# A nanobody on the helical face of RaiA

The surface covered by this nanobody was a largely helical face of the ribosome-associated translation inhibitor RaiA from Psychrilyobacter, where tyrosines lay among acidic and basic side chains. All structures and binding effects described here were model predictions, and experiments might show otherwise.

Target sequence: MRTIIRGRHLEVTEGIRNYAEKRFGKLETYFNNIDETEVVLKYEDKKVYGVEVIVNTKGNKYIAKTKGGELYAEIDRAKEKIKGVLTKEKKKIIDGKREEKIENE

Starting nanobody: EVQLVESGGGVVQPGGSLRLSCVASRIIVSRVMMAWYRQTPGNQRDWLATIDSDGTLYYADSVKGRFTVSRDNAKNTVYLQMNSLRPEDTALYYCRDLDDEYWGQGTLVTVSS

Predicted structure:
């Protein structure tokens, strides 16, 4: 539903914000009942960038993290990771299993 | 269903150039985000470049200045122009519809002397 892009130790330019919003703005097509998706873009030392995606649903929170040397590439990788997490969780819900929190990965 | 068909791969010497094409069906390339990736054996697919619906371009640092994405809306085709090729660019190259999450089959690029 709502996508929030935040920076930590880096400036979130309009280009970065637009790219991230478009990449993460369609998570609702894979998983129902998303209240908010927060994407935290981080600069770590030595030219390492991190991306943390936090998806809040009613009653649960799902997280994916990536890091590497190129911010846009890490945004892309983080999108793939969180899609995988949500797809796996959706299957559990369909199979009637109890909702579980999923660690990074 | 959506089909993406890459072509233009082949064998080229270091320093050479190749132009890859991605012809799409059942989507309109100017209405979605389209991207190029590559994959070496045993590794995940690496993002290279994206062209947004409004024409905005994004490139990975490893190819910036050497690779150029463009599209031809009349032919519903996205291109990857690869210049100054290196042996490290040897890979299977894929195009992808980022909005609908479809992959092409890939086209092989080999850079060797």
């Amino acid at each position: 539903m709502r996508t929030i892009i935040r920076g930590r130790h880096l400036e979130v330019t309009e280009g970065i914000r637009n790219y991230a919003e478009k990449r993460f703005g369609k998570l609702e097509t894979y998983f129902n009942n998303i209240d908010e998706t927060e994407v935290v873009l981080k600069y770590e030392d030595k030219k390492v960038y991190g991306v943390e995606v936090i998806v809040n649903t009613k009653g649960n929170k799902y997280i994916a993290k990536t890091k590497g040397g190129e911010l846009y590439a890490e945004i892309d990788r983080a999108k793939e990771k969180i899609k995988g997490v949500l797809t796996k969780e959706k299957k559990k819900i369909i199979d009637g299993k109890r909702e579980e929190k999923i660690e990074n990965e | 269903e959506v089909q993406l068909v890459e072509s233009g791969g082949g064998v080229v010497q270091p320093g050479g150039s190749l132009r890859l094409s991605c012809v799409a069906s059942r989507i309109i390339v100017s209405r979605v985000m389209m991207a190029w990736y590559r994959q070496t054996p045993g590794n995940q697919r690496d993002w290279l470049a994206t062209i947004d619906s409004d024409g905005t371009l994004y490139y990975a640092d490893s190819v910036k200045g050497r690779f150029t994405v463009s599209r031809d809306n009349a032919k519903n085709t996205v291109y990857l122009q690869m210049n100054s090729l290196r042996p490290e660019d040897t890979a299977l190259y894929y195009c992808r519809d980022l909005d609908d999450e479809y992959w092409g089959q890939g086209t092989l690029v080999t850079v060797s002397s």

Residues were numbered sequentially along each chain, not by an antibody scheme. Each step made one or more substitutions in the nanobody and was compared with the reference, the best design up to that point.

## The CDR3 contacts and their CDR2 neighbours

The first step combined Thr50Asp in CDR2 with Glu101Val in CDR3. Thr50 had hydrogen-bonded to and packed against the target's Tyr19. Glu101 had formed salt bridges with the target's Lys79 and Lys83, near Glu80, and a hydrogen bond with its Tyr30. The variant was predicted to underperform the reference by a wide margin, and no reliable binding pose emerged. A charge beside an aromatic ring or the loss of the salt bridges could have been responsible.

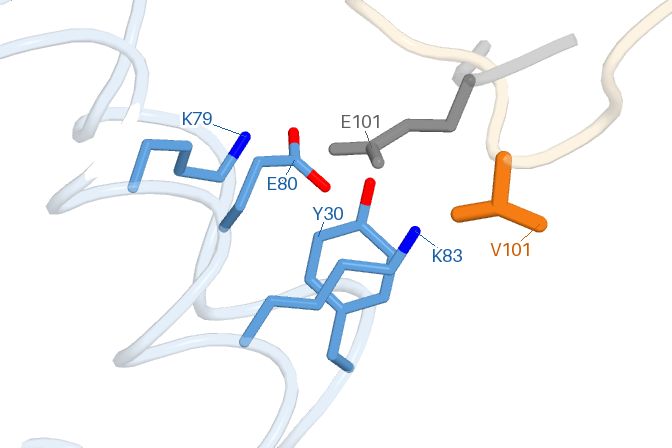
Glu101Val laid onto the reference's pose near Tyr30, Lys79, Glu80 and Lys83, with the old side chain gray, the new one orange and target residues blue. Dashes in these pictures mark polar contacts in a single prediction; a bond that most other predictions lack is treated as absent in the text.

The second step, Leu98Phe, changed a CDR3 residue that rested against the target's Arg23. Predicted binding weakened greatly, and the complex could not be modelled with confidence. Aromatic rings often stack well on arginine, but this site may have lacked room for one.

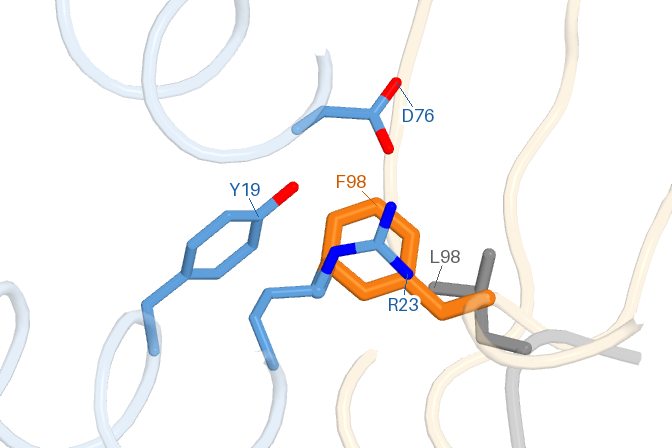
Leu98Phe with the target's Tyr19, Arg23 and Asp76.

The third step paired Leu98Tyr with Asp99Arg, replacing the leucine on the target's Arg23 and an aspartate that only grazed its Lys26 and Tyr30. This was likely a major setback, with no dependable pose. Either the larger ring or a positive charge near the target's lysines might have interfered.

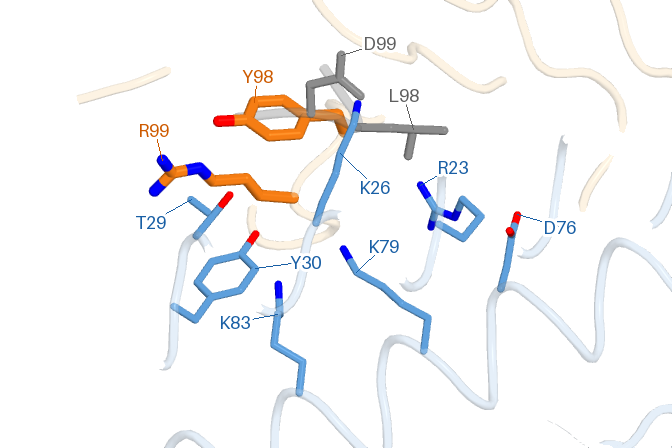
Leu98Tyr and Asp99Arg with target residues including Arg23, Lys26, Tyr30 and Lys79.

Thr50Val and Leu98Phe came together in the fourth step, altering the contacts with the target's Tyr19 and Arg23, respectively. The pair was predicted to fall far short of the reference and had no well-defined placement. Valine lacked threonine's hydroxyl, but since Leu98Phe alone had fared similarly, the cost of that loss could not be judged.

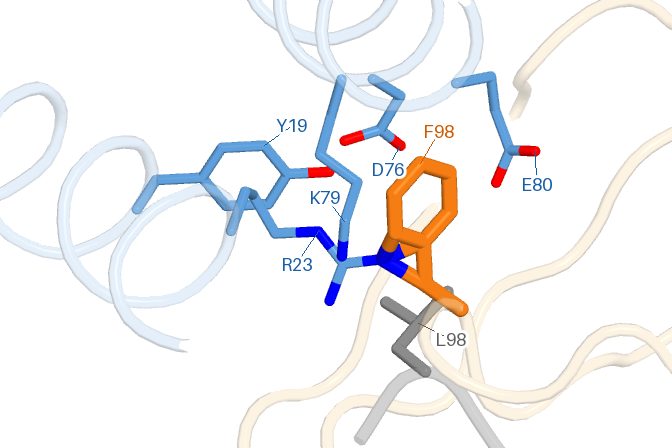
Leu98Phe with the target's Tyr19, Arg23, Asp76, Lys79 and Glu80.

## Around the target's tyrosines and Arg23

The fifth step, Tyr58Lys, replaced a CDR2 ring that lay against the target's Tyr19 and Tyr72. Computed binding was much weaker than the reference's, and the pose became uncertain. A flexible, charged chain was probably a poor substitute for a flat surface against these aromatic residues.

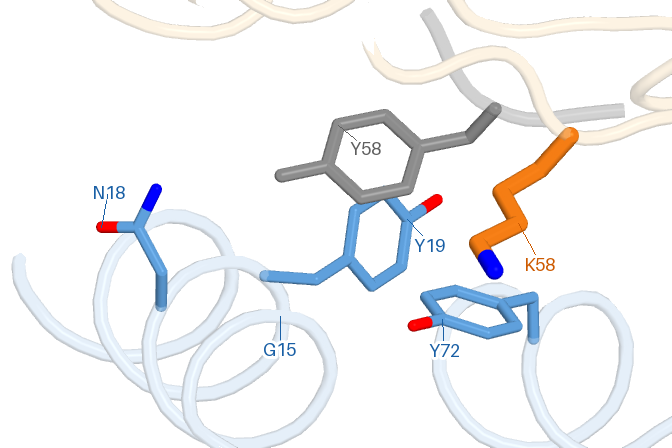
Tyr58Lys with the target's Gly15, Asn18, Tyr19 and Tyr72.

The sixth step joined Tyr58Ile to Glu101Arg, changing the same ring and the glutamate that paired with the target's Lys79 and Lys83. The model marked this as a large setback and offered no trustworthy arrangement. Arginine would have faced like charges, and isoleucine offered no ring, though their effects could not be separated.

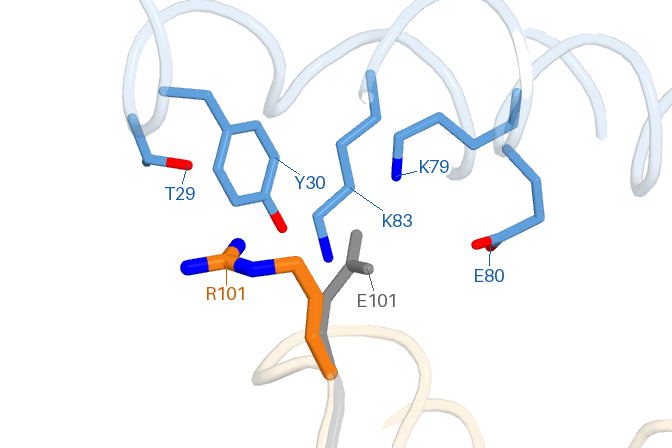
Glu101Arg laid onto the reference's pose near the target's Tyr30, Lys79, Glu80 and Lys83.

The seventh step, Leu98Asp, put an acid in place of the leucine touching the target's Arg23. It was predicted to underperform the reference severely, leaving the binding geometry unresolved. A salt bridge might have seemed possible, but the target's Asp76 was also close. Together with the phenylalanine result, this suggested a need for a nonpolar side chain of about leucine's size.

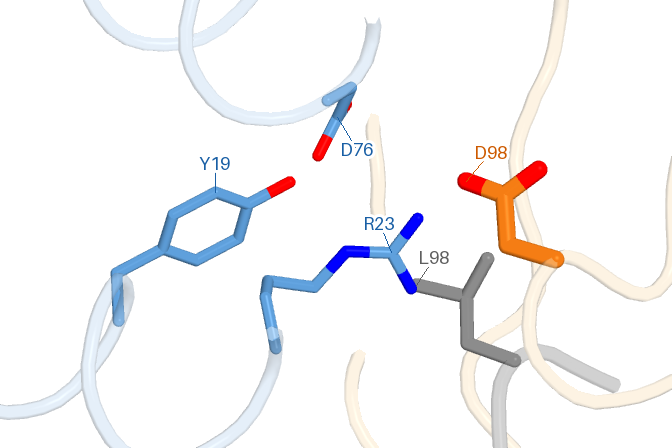
Leu98Asp with the target's Tyr19, Arg23 and Asp76.

In the eighth step, Tyr58Leu exchanged the ring against the target's Tyr19 and Tyr72 for an aliphatic group. Modelled binding weakened relative to the reference. Leucine still touched both tyrosines, so nonpolar bulk apparently preserved the pose where lysine had not, while fitting less well than a ring.

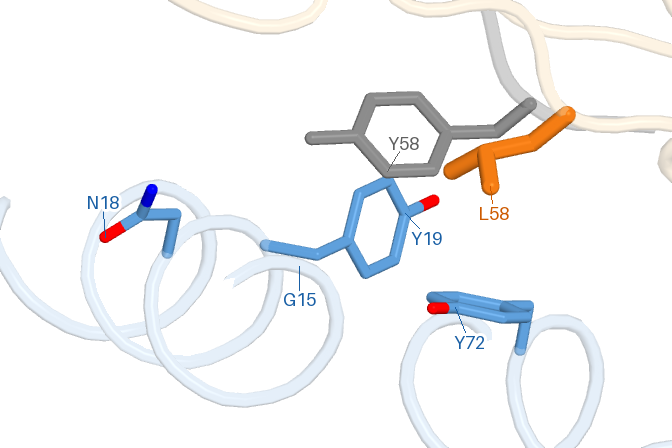
Tyr58Leu with the target's Gly15, Asn18, Tyr19 and Tyr72.

The ninth step combined Tyr58Phe, at the contact with the target's Tyr19 and Tyr72, and Leu98Pro, at the contact with its Arg23. The result was likely a steep setback, and no convincing complex was obtained. Proline could have distorted CDR3 at an already sensitive position, so the step did not establish whether Tyr58 needed its hydroxyl.

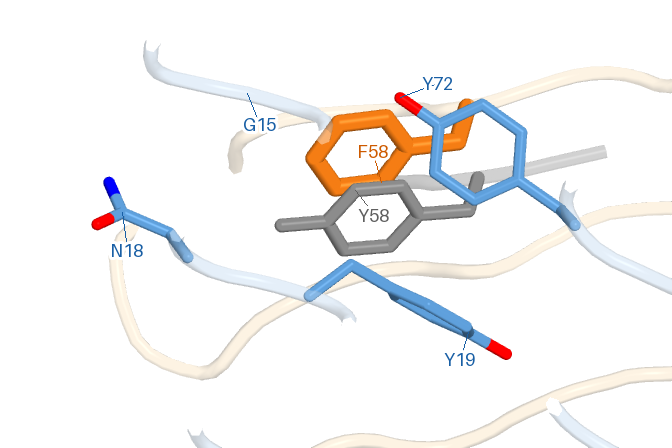
Tyr58Phe with the target's Gly15, Asn18, Tyr19 and Tyr72.

The tenth step introduced Met33Tyr and Leu98Arg. Met33, in CDR1, had packed against the target's Tyr19 and Lys22, and Leu98 against its Arg23. The prediction placed the variant far below the reference, without a settled pose. Repulsion between the arginines was plausible, as was crowding by the new tyrosine.

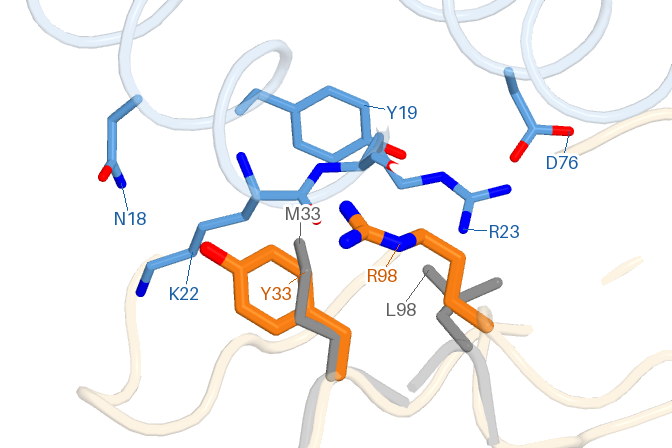
Leu98Arg and Met33Tyr laid onto the reference's pose near the target's Asn18, Tyr19, Lys22, Arg23 and Asp76.

The eleventh step, Tyr58His, tested a smaller, more polar ring in place of the one on the target's Tyr19 and Tyr72. Predicted binding was essentially unchanged, and the starting design remained the reference. Histidine kept the packing against both tyrosines, although the binder's Glu101 stopped packing on the target's Lys83. Set beside lysine and leucine, this suggested that a flat ring mattered more than hydrophobicity alone.

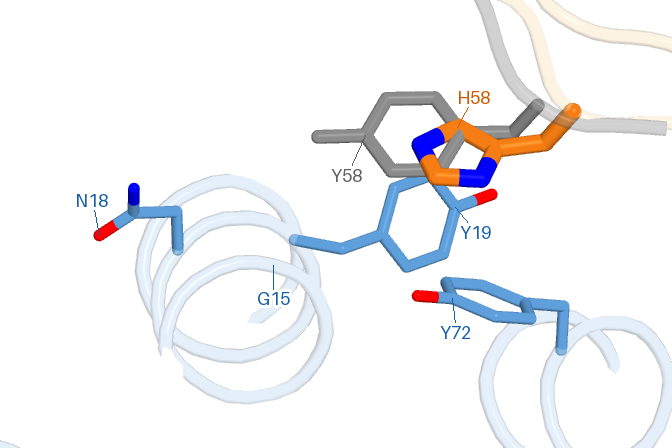
Tyr58His with the target's Gly15, Asn18, Tyr19 and Tyr72.

## The charged patches

The twelfth step was Arg96Pro in CDR3. Arg96 had made a salt bridge with the target's Glu80 while lying close to its positively charged Arg23 and Lys83. The substitution was likely an improvement, and the variant became the reference.

Proline made no persistent contact with the target. Elsewhere, the binder's Met33 shifted from the target's Lys22 to Arg23, Trp47 gained packing on the target's Glu70 as Asp61 lost it, and Glu101 no longer packed against the target's Tyr30. Relief of charge repulsion may have outweighed the lost salt bridge, and proline may also have stiffened the loop.

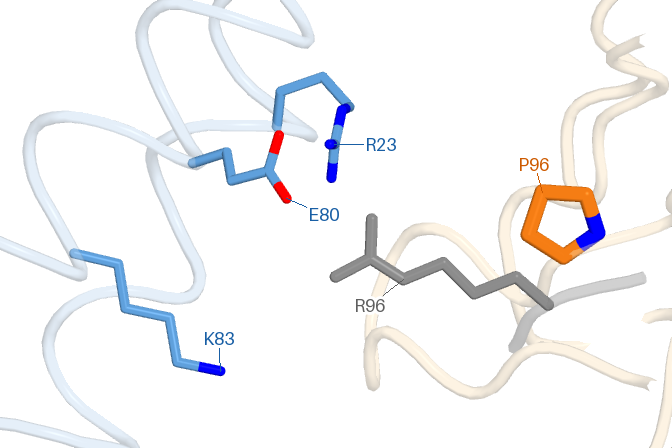
Arg96Pro with the target's Arg23, Glu80 and Lys83.

The thirteenth step, Asp54Ser, changed a CDR2 residue that had only brushed the target's Lys22. The variant was predicted to roughly match the reference and was not retained. Serine formed a hydrogen bond with Lys22, and the binder's Met33 regained its packing there. These gains may simply have offset the removal of a negative charge near the lysine.

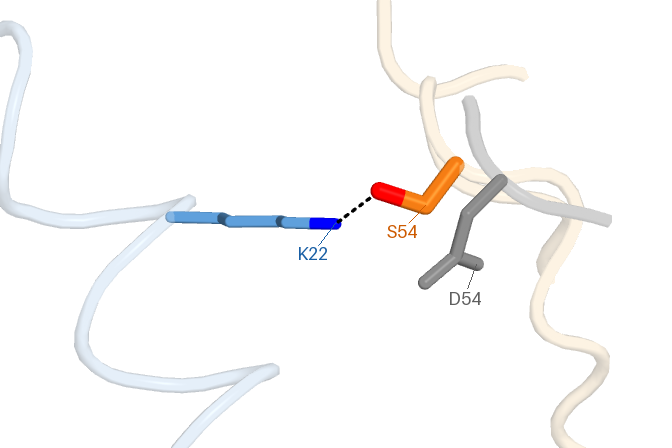
Asp54Ser with the target's Lys22.

The fourteenth step combined Asp54Ser, at that glancing contact with the target's Lys22, and Glu101Asp. Glu101 had been salt-bridged to the target's Lys79 and Lys83 and had packed on the latter. Computed binding improved greatly, and both substitutions joined Arg96Pro in the new reference.

Ser54 again hydrogen-bonded to the target's Lys22, and Met33 packed against that lysine. The binder's Asp52 and Tyr58 each gained a hydrogen bond to the target's Asn18, while Leu98 lost a backbone hydrogen bond to its Arg23. Asp101 gave up the salt bridges and lay near the like-charged Glu80 of the target, so its own contacts did not explain the gain. Because Asp54Ser alone had made little difference, the shorter acid was implicated, alone or together with the serine, perhaps by letting the nanobody settle differently.

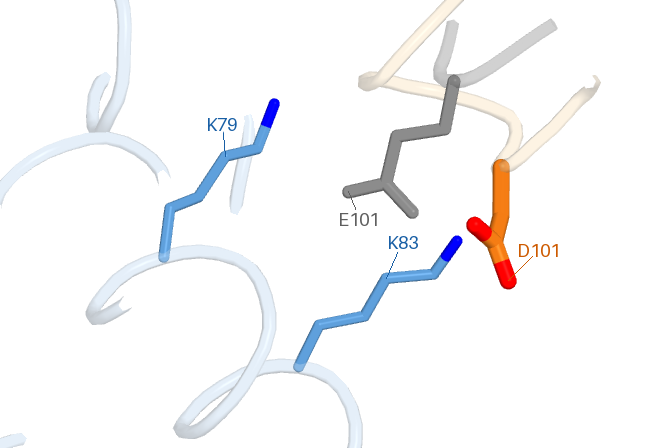
Glu101Asp with the target's Lys79 and Lys83.

## CDR2 along Asn18, Tyr19 and Lys22 of the target

The fifteenth step, Asp52Glu, lengthened a side chain that hydrogen-bonded to the target's Asn18 and both packed against and formed a salt bridge with its Lys22. This was likely a serious setback, and the model found no credible pose. Since the charge was conserved, the extra methylene probably carried the carboxylate out of register with its partners.

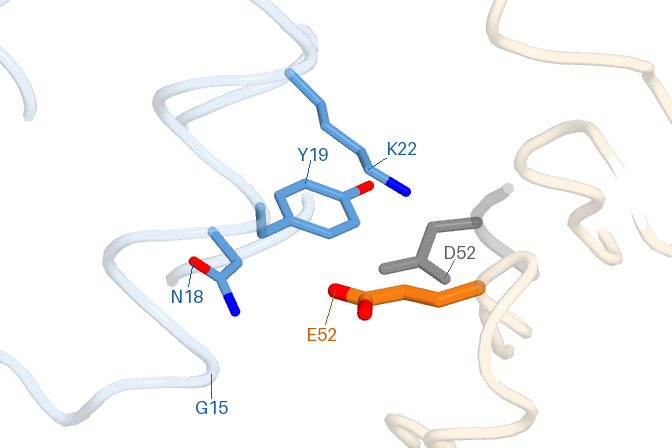
Asp52Glu with the target's Gly15, Asn18, Tyr19 and Lys22.

The sixteenth step paired Thr50Trp with Asp52Asn, replacing the threonine on the target's Tyr19 and the aspartate that linked its Asn18 and Lys22. The pair was predicted to underperform the reference heavily, with no secure placement. Tryptophan may have been too bulky, and asparagine could not form the salt bridge; either might have sufficed.

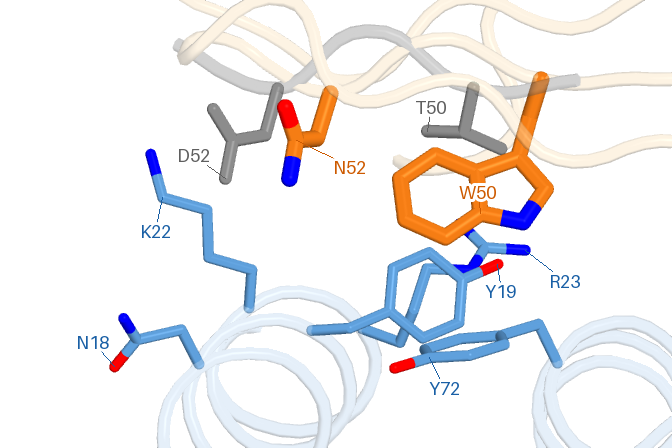
Thr50Trp and Asp52Asn with the target's Asn18, Tyr19, Lys22, Arg23 and Tyr72.

The seventeenth step, Thr50Ser, removed a methyl group from the residue that packed on and hydrogen-bonded to the target's Tyr19. Modelled binding weakened sharply. Serine kept both interactions, but the binder's Met33 lost its packing on the target's Lys22, and Tyr58 lost a hydrogen bond to the backbone of the target's Gly15. The methyl may have helped to seat the neighbouring residues, although these changes only partly explained so large an effect.

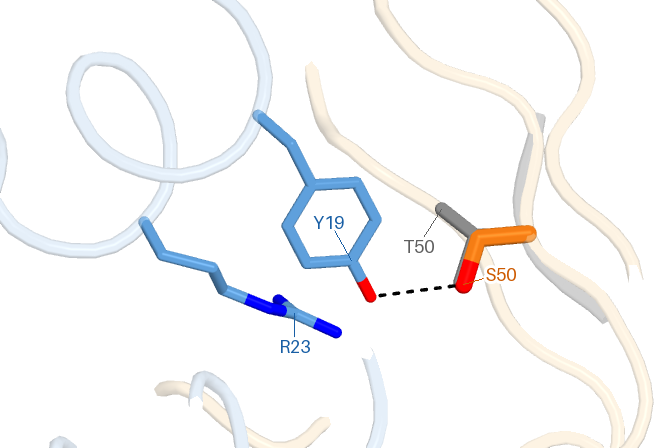
Thr50Ser with the target's Tyr19 and Arg23.

The eighteenth step combined Ile28Thr in CDR1 with Ser53Thr in CDR2. Ile28 had made no lasting contact with the target, and Ser53 had only skimmed its Lys22. The pair was likely a setback and was not kept. Thr28 likewise made no lasting contact, whereas Thr53 hydrogen-bonded to Lys22. In CDR3, Leu98 regained its backbone hydrogen bond to the target's Arg23 but lost packing on its Asp76, and Asp99 lost a salt bridge with its Lys79. Those losses may have outweighed the gains, though neither substitution could be singled out.

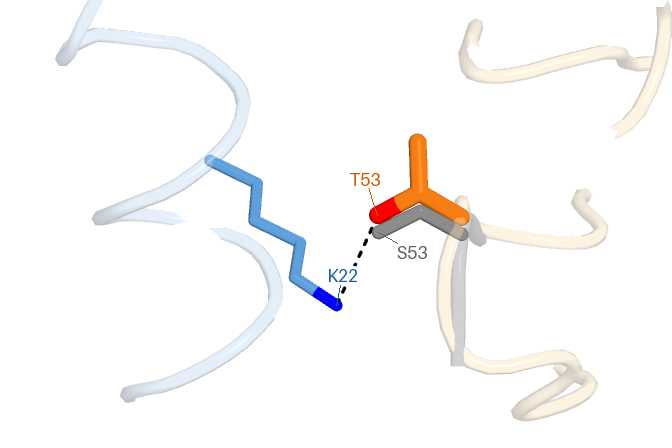
Ser53Thr with the target's Lys22.

## The assembled interface

The best design was the reference established in the fourteenth step, carrying Asp54Ser, Arg96Pro and Glu101Asp. It was predicted to bind far better than the starting nanobody, and its modelled interface was of moderate confidence.

Final nanobody: EVQLVESGGGVVQPGGSLRLSCVASRIIVSRVMMAWYRQTPGNQRDWLATIDSSGTLYYADSVKGRFTVSRDNAKNTVYLQMNSLRPEDTALYYCPDLDDDYWGQGTLVTVSS

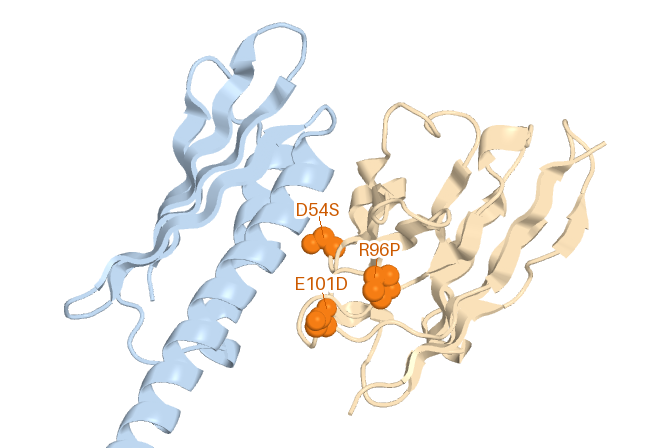
The whole final complex, with the target pale blue, the binder pale orange and the side chains that differed from the start as orange spheres.

## What this surface favored

The predictions favored close packing around the target's Tyr19, supplied by the binder's Met33, Thr50 and Tyr58. Position 50 appeared to need both the hydroxyl and the methyl of threonine. Position 58 favored a flat ring, with histidine comparable to tyrosine in the starting design, leucine poorer and lysine much poorer. Beside the target's Asn18 and Lys22, binder position 52 favored the short reach of aspartate.

In CDR3, the predictions favored leucine at 98, against the target's Arg23 and Asp76; every variant with an aromatic, charged or proline residue there fared badly. Proline was preferred to arginine at 96, and aspartate at 101 was favored in combination with serine at 54. Asp99 paired with the target's Lys26 and Lys79. The framework residues Tyr37, Trp47 and Asp61 covered the target's stretch from Glu70 to Asp76, but were never varied.

The changes to avoid, by these predictions, were altering the size of closely fitted side chains at 50, 52 and 98 and, more tentatively, placing positive charge in CDR3 near the target's arginine and lysines. An individual salt bridge or hydrogen bond was a poor guide to predicted binding, which seemed to depend more on the fit of the whole interface.